Mutations in a minibinder against an antitoxin from candidate division MSBL1

Target antitoxin: MSETVERGGEIRKDPNICDGAPVVEGTRTRVLDIVIAFEHEGLSPDEIVDRYPQLDLGDVHSALSYYYKNVEEIKEALRKKDELWAEK

Starting binder: SELVRELEKLEGAVTKDNLEEMFKELSSLIKRGEKEGKSRGDKKLEKYAKSAQKRNKNHHKMFQSGEINEKTAVFPLELAARILARYAAQ

The predicted pose of the binder on its target:
């Protein structure tokens, strides 16, 4: 019996995947990767799906929803990775 | 550049209490960034400004609907201003 319901992306933390960083469930794509593509590179959700063929649009929106609900966590992750947030 | 200074000022001025004003001000500054990109042949600035405007308008609508709030809207606004300033400073 084929699946008739598209699996929306849940965000998962697994210590064996990206050191426990939040990722789209079933993938190794970090929420941080999607936030960088969206905010820093200026990609639309559709363009992000084109870049990450393992994602669908629901996955991208789930990652962005996680970002908006966990802003301090994502801000700190950006600070550690992105010299843009390094101290002035 | 005057645009860079205004974006840096906006980034430093965002608080939980002025978000409606800051979304509107950022929208205006993004429009100026797009125009500057066009006039000086800076395609990266022009392209980024167009995408930034879509994001800012969407964030603004989400704030007005309650999908994001005073706690969660400050950083995305600050980030948008900082990144656009970087593009404009090139």
């Amino acid at each position: 019996m084929s699946e008739t319901v598209e699996r929306g992306g849940e965000i998962r933390k697994d210590p064996n995947i990206c050191d426990g960083a939040p990722v789209v469930e079933g993938t190794r794509t970090r929420v941080l990767d999607i936030v960088i593509a969206f905010e820093h590179e200026g990609l639309s959700p559709d363009e992000i799906v084109d870049r990450y063929p393992q994602l669908d649009l629901g996955d991208v929106h789930s990652a962005l929803s996680y970002y908006y609900k966990n802003v301090e966590e994502i801000k700190e992750a950006l600070r550690k990775k992105d010299e843009l947030w390094a101290e002035k | 550049s005057e645009l860079v200074r205004e974006l840096e000022k906006l980034e430093g001025a965002v608080t939980k209490d002025n978000l409606e004003e800051m979304f509107k001000e950022l929208s205006s500054l993004i429009k100026r960034g797009e125009k500057e990109g066009k006039s000086r042949g800076d395609k990266k600035l022009e392209k980024y400004a167009k995408s930034a405007q879509k994001r800012n308008k969407n964030h603004h609508k989400m704030f007005q609907s309650g999908e994001i709030n005073e706690k969660t809207a400050v950083f995305p606004l600050e980030l948008a201003a900082r990144i656009l300033a970087r593009y404009a400073a090139q």

All structures here are computed, and every effect on binding is inferred from those models rather than measured.

(1) Mutant: serine in place of Met62, tyrosine in place of Arg82, leucine in place of Ile83 and methionine in place of Tyr87; predicted classification: strongly affinity-reducing. The template, or best design so far, is the starting binder, where these residues contact target Tyr68, Leu84, Trp85, Glu39 and His40. The mutant has no reliable binding mode, and no single mutation can be blamed.

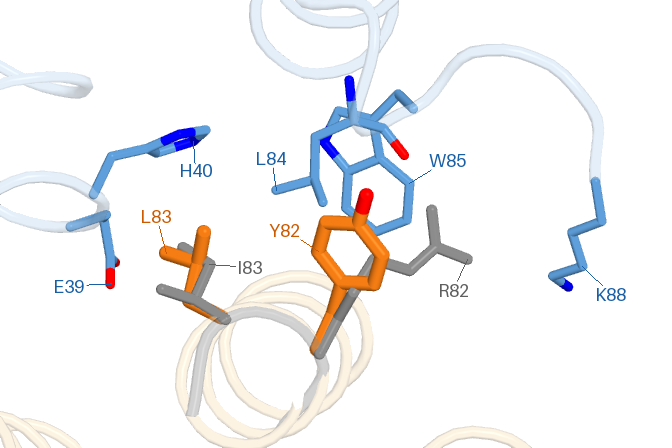
Tyrosine for Arg82 and leucine for Ile83, overlaid on the template pose near target Glu39, His40 and Trp85, with old side chains gray, new ones orange and target residues blue. Each close-up shows one of several predicted models, with close polar atoms joined by dashes; only those that persist from model to model count as bonds in the text.

(2) In simulations of the complex, the mutant with tyrosine in place of Phe75 binds far less favorably than the template. Phe75, on binder helix 4, lies against target Tyr67, Val71, Lys75, Leu78 and Trp85. With one added hydroxyl the binder's placement becomes uncertain, suggesting that this largely nonpolar patch cannot accommodate the polar group.

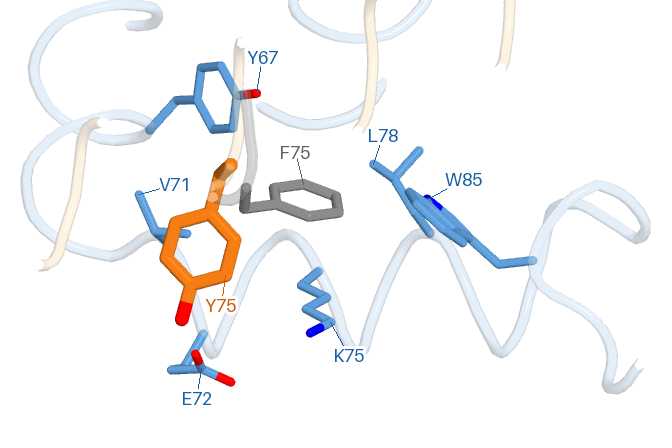
Tyrosine for Phe75, overlaid on the template pose among target Tyr67, Val71, Leu78 and Trp85.

(3) Glutamine in place of Tyr87 is predicted to hurt binding. The tyrosine, late in helix 4, hydrogen-bonds to the backbone of target His40, whereas glutamine only grazes that residue. The lost bond probably accounts for the decline.

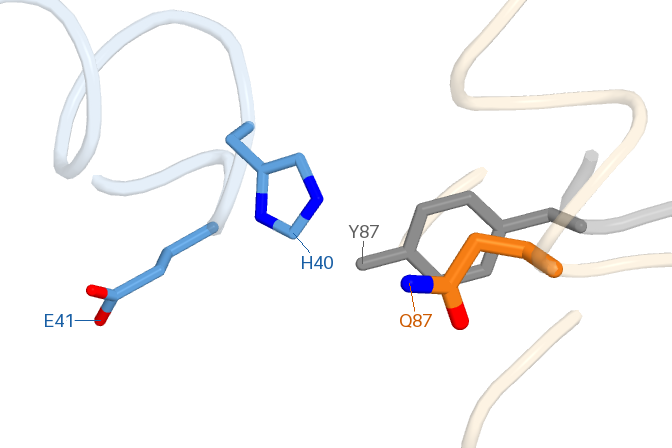
Glutamine for Tyr87, beside target His40 and Glu41.

(4) Swapping in isoleucine for Thr72, aspartate for Phe75, tryptophan for Pro76 and asparagine for Ile83 is expected to leave a much weaker binder. No dependable complex emerges. Placing a charge on the nonpolar patch that Phe75 covers is a plausible cause, but Thr72 and Ile83 also pack against the target, and the effects are inseparable.

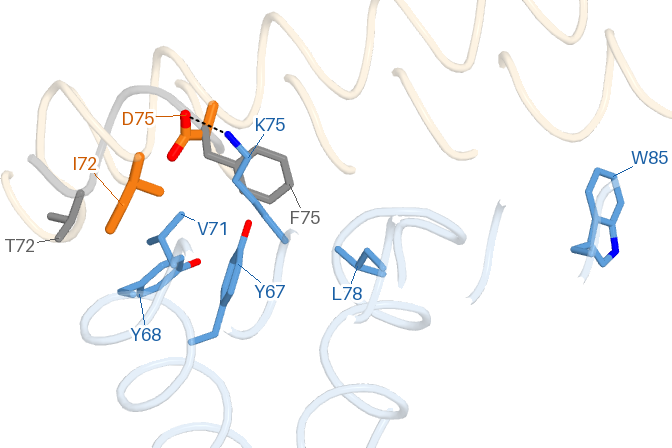
Aspartate for Phe75 and isoleucine for Thr72, near target Tyr67, Tyr68 and Val71.

(5) With alanine in place of Gly33, predicted binding is improved. Neither residue makes lasting contact with the target, and binder Ser51 loses its hydrogen bond to the backbone of target Gly42, so contacts do not explain the gain. Alanine favors helices more than glycine does and may steady helix 2. This mutant becomes the template.

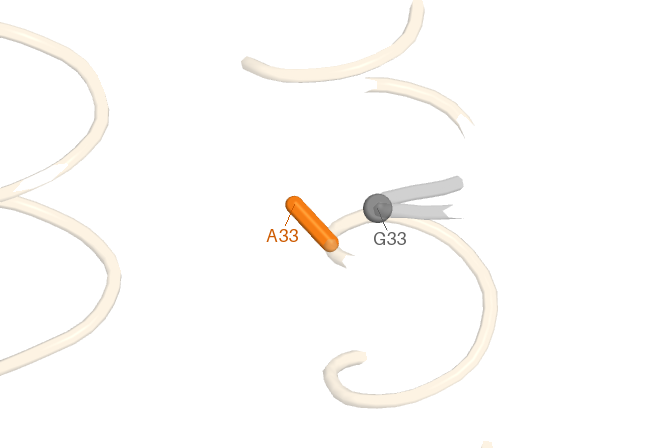
Alanine for Gly33, with no target residue close enough to show.

(6) Leucine in place of Pro76 produces much tighter predicted binding than the template. Proline scarcely reaches target Tyr67, while leucine packs against both Tyr67 and Tyr68. Covering these rings, and perhaps relieving helix 4 of a proline, apparently outweighs the lost contacts of binder Ile68 with target Tyr68 and binder Phe75 with target Leu78. Leu76 is carried forward.

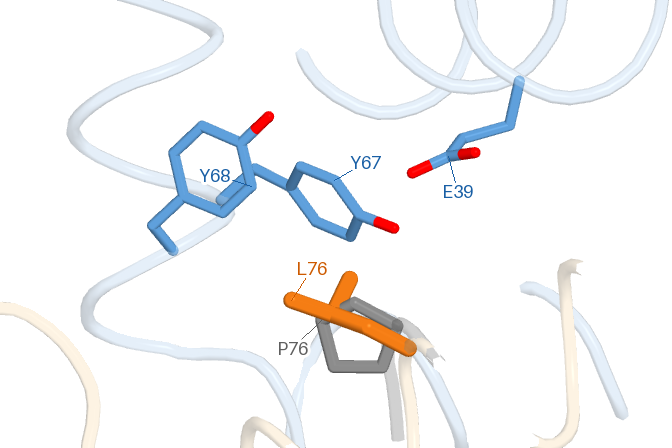
Leucine for Pro76, with target Glu39, Tyr67 and Tyr68.

(7) Mutant: lysine in place of Glu25; predicted classification: affinity-neutral. This helix 2 position has no persistent target contact with either charge, which probably explains its indifference. The template is unchanged.

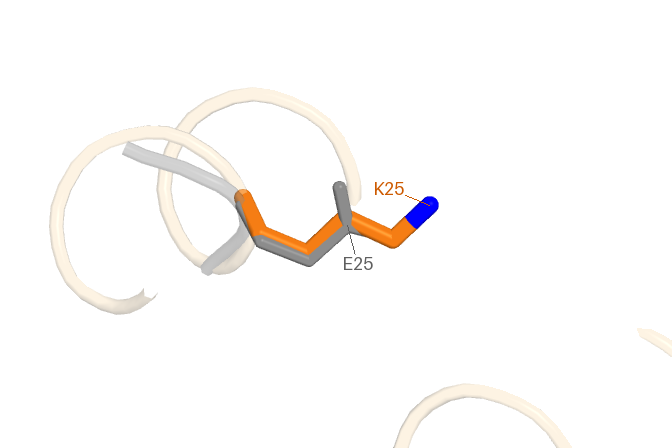
Lysine for Glu25, with no target residue near enough to draw.

(8) In the modelled complex, the mutant with glutamine in place of Leu76 binds far less favorably than the template. Glutamine forms a hydrogen bond to target Tyr67 but gives up leucine's packing against Tyr67 and Tyr68. One polar bond seems a poor exchange for nonpolar cover of the two rings.

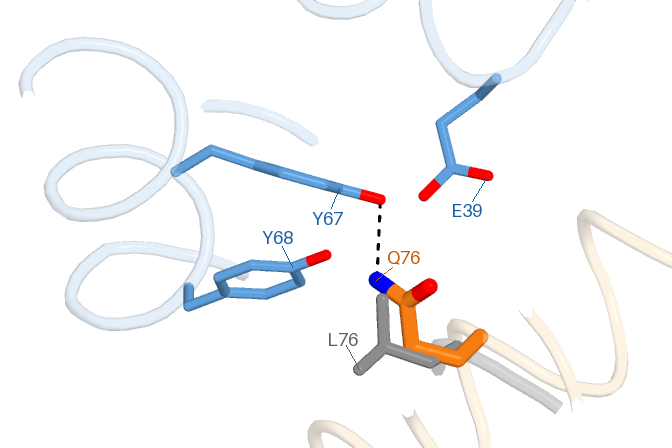
Glutamine for Leu76, near target Glu39, Tyr67 and Tyr68.

(9) Phenylalanine in place of His59, glutamine in place of Met62, leucine in place of Phe75 and glutamine in place of Arg86 are together predicted to hurt binding severely. In the template, His59 hydrogen-bonds to target Tyr68, Met62 packs against it, and Phe75 covers target Tyr67, Val71 and Lys75; Arg86 makes only glancing contact. The mutant cannot be placed with confidence, possibly because neighboring contacts weaken together.

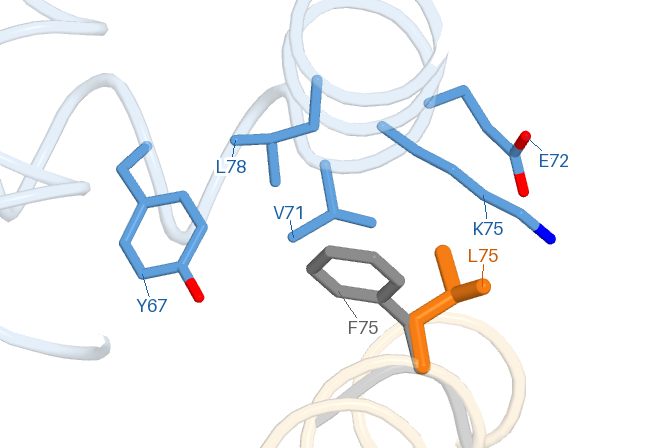
Leucine for Phe75, overlaid on the template pose near target Tyr67, Val71 and Lys75.

(10) Swapping in isoleucine for Val4, lysine for Glu25, tyrosine for His59 and histidine for Tyr87 is expected to give a stronger binder. Positions 4 and 25 remain off the interface, and His87 keeps the bond to the backbone of target His40. Where His59 engages only target Tyr68, Tyr59 on helix 3 packs against and hydrogen-bonds to both Glu39 and Tyr68. Binder Ile68 regains contact with target Tyr68, binder Thr72 bonds to that tyrosine's backbone, and binder Lys71 meets target Glu72. Tyr59 is a plausible contributor, although its share is not isolated. All four mutations enter the template.

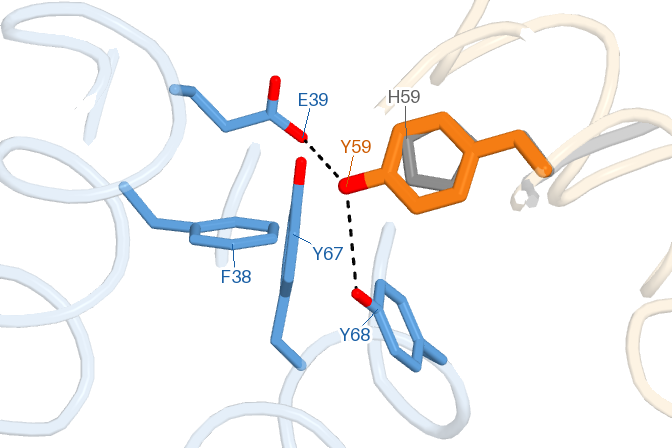
Tyrosine for His59, with target Phe38, Glu39, Tyr67 and Tyr68.

(11) With glutamate in place of Tyr59, computed binding is impaired. Glutamate still bonds to and packs against target Tyr68, but it brings a negative charge close to target Glu39, probably replacing a hydrogen bond with repulsion. Binder Thr72 also loses its hold on target Tyr68, although binder Ser51 recovers its bond to target Gly42.

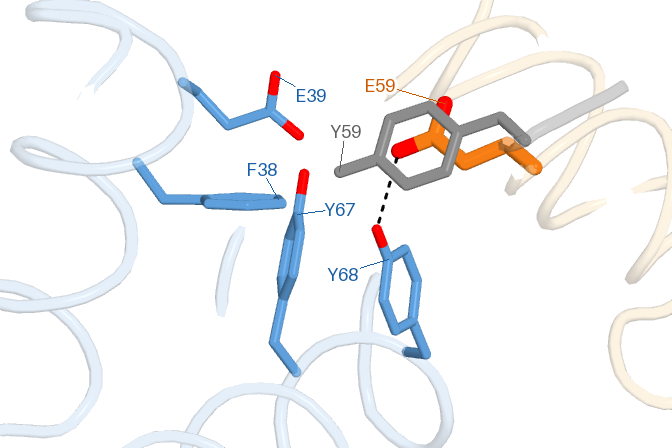
Glutamate for Tyr59, near target Glu39 and Tyr68.

(12) Serine in place of Arg86 produces predicted binding about equivalent to the template's. The arginine, near the end of helix 4, forms a salt bridge with target Asp82, while serine makes no lasting contact. The bridge seems to contribute little, as is common for exposed ion pairs. The template keeps Arg86.

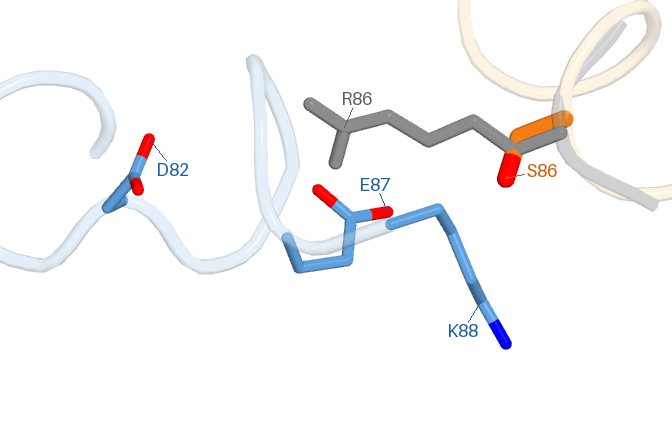
Serine for Arg86, with target Asp82, Glu87 and Lys88.

(13) Mutant: glycine in place of Ala73; predicted classification: affinity-neutral. Although it lies on helix 4 among interface residues, this position makes no stable target contact before or after the mutation. Ala73 is retained.

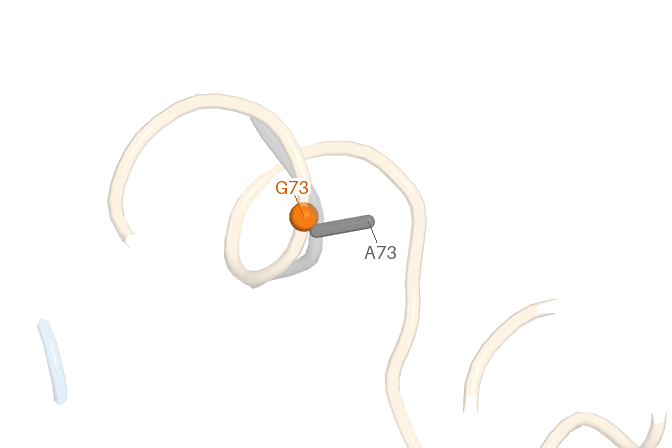
Glycine for Ala73, with no target residue within drawing range.

(14) In simulations, the mutant with leucine in place of Tyr59 binds far less favorably than the template. Leucine, shorter and unable to form side-chain hydrogen bonds, holds neither target Glu39 nor Tyr68. Binder Arg55 also loses its bond to the Glu39 backbone, and binder Thr72 releases Tyr68, suggesting that Tyr59 supports the contacts around it.

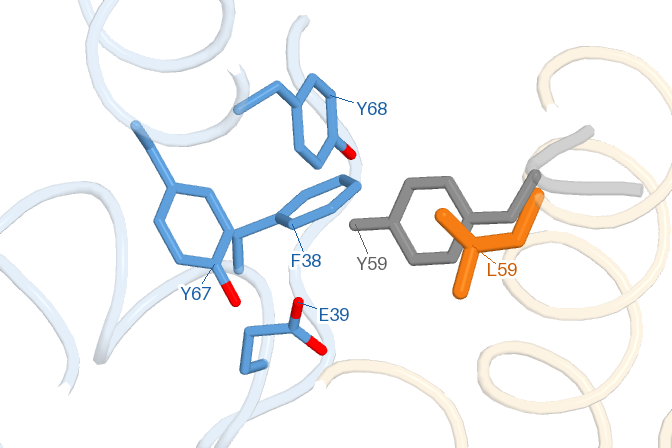
Leucine for Tyr59, near target Phe38, Glu39 and Tyr68.

(15) Glutamine in place of Leu76, now in the template bearing Tyr59, is predicted to hurt binding greatly. Glutamine only brushes target Tyr67 and Tyr68, and binder Tyr59 loses its hydrogen bond to Tyr68. As in mutant 8, the missing nonpolar packing is the likely cause.

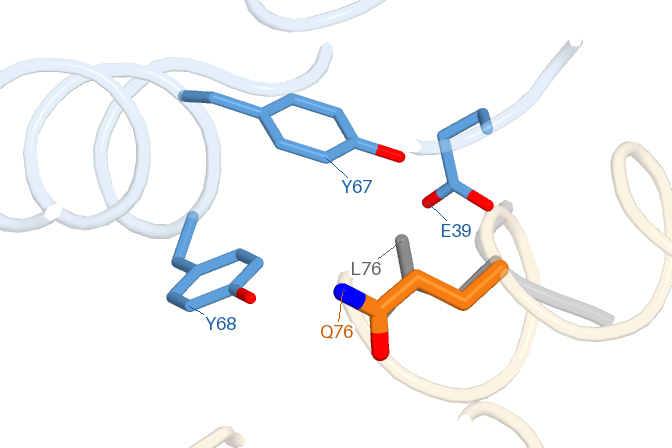
Glutamine for Leu76, beside target Tyr67 and Tyr68.

(16) Swapping in phenylalanine for Tyr59 is expected to leave a weaker binder. The ring still packs against target Glu39 and Tyr68 and also reaches Phe38, but both hydrogen bonds disappear, and binder Leu76 loses contact with Tyr68. The decline is smaller than with leucine, implying that ring and hydroxyl both contribute.

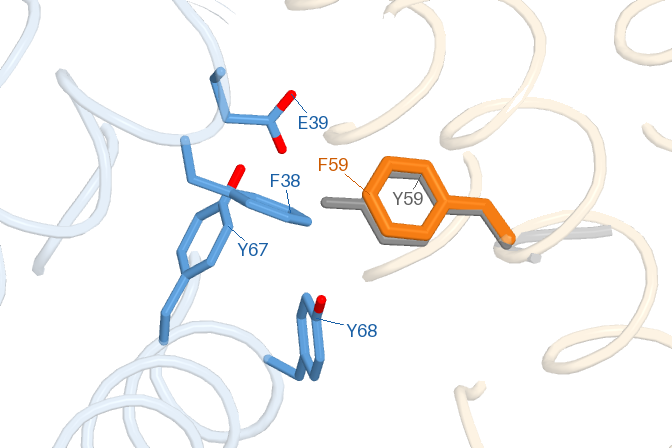
Phenylalanine for Tyr59, with target Phe38, Glu39 and Tyr68.

(17) With aspartate in place of Leu76, predicted binding is severely impaired, and no credible binding mode remains. A short, charged side chain is unlikely to replace leucine against target Tyr67 and Tyr68, and nearby target Glu39 may repel it.

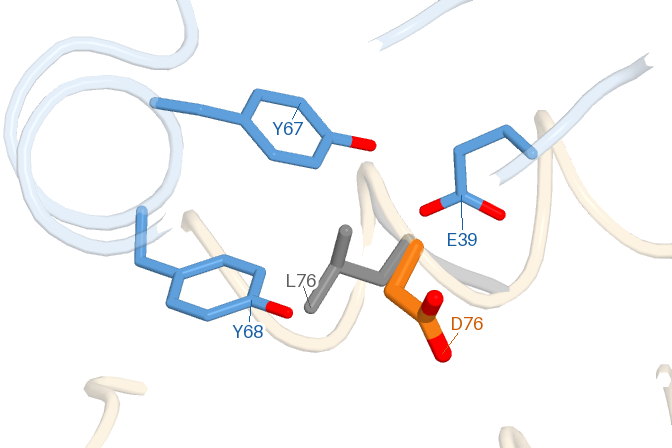
Aspartate for Leu76, overlaid on the template pose near target Glu39, Tyr67 and Tyr68.

The best design is mutant 10, which differs from the start by Ile4, Lys25, Ala33, Tyr59, Leu76 and His87. Its interface is modelled with confidence, and its predicted binding is far better than the starting binder's.

Final binder: SELIRELEKLEGAVTKDNLEEMFKKLSSLIKRAEKEGKSRGDKKLEKYAKSAQKRNKNYHKMFQSGEINEKTAVFLLELAARILARHAAQ

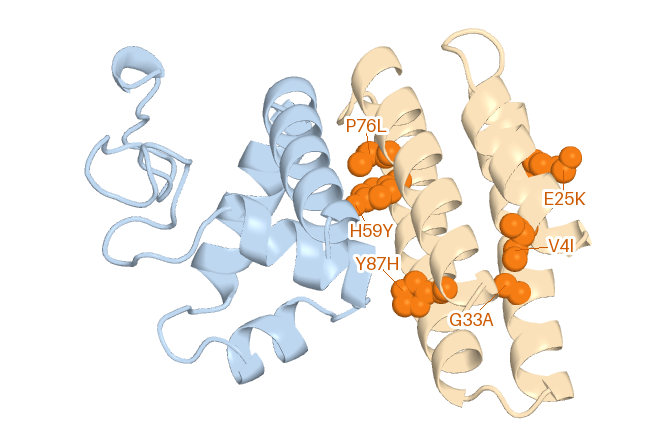
The final complex, with the target pale blue, the binder pale orange and side chains that differ from the start as orange spheres.

The predictions favor a binder that covers target Tyr67, Tyr68 and Val71 with nonpolar side chains while hydrogen-bonding to the stretch from Phe38 to His40. On the binder, this means phenylalanine at 75, leucine at 76, and tyrosine at 59 bridging target Glu39 and Tyr68. Position 87 suits tyrosine or histidine, either of which bonds to the backbone of target His40. Binder Tyr48, Arg55, Leu79 and Ile83 also surround target Glu39, with Arg55 pairing with its charge, though none is tested alone. Away from the interface, alanine is preferred to glycine at 33, while positions 25 and 73 tolerate the changes tried and the salt bridge from Arg86 appears dispensable. The models disfavor tyrosine at 75; proline, glutamine or aspartate at 76; glutamine at 87; and a negative charge or a purely nonpolar side chain at 59.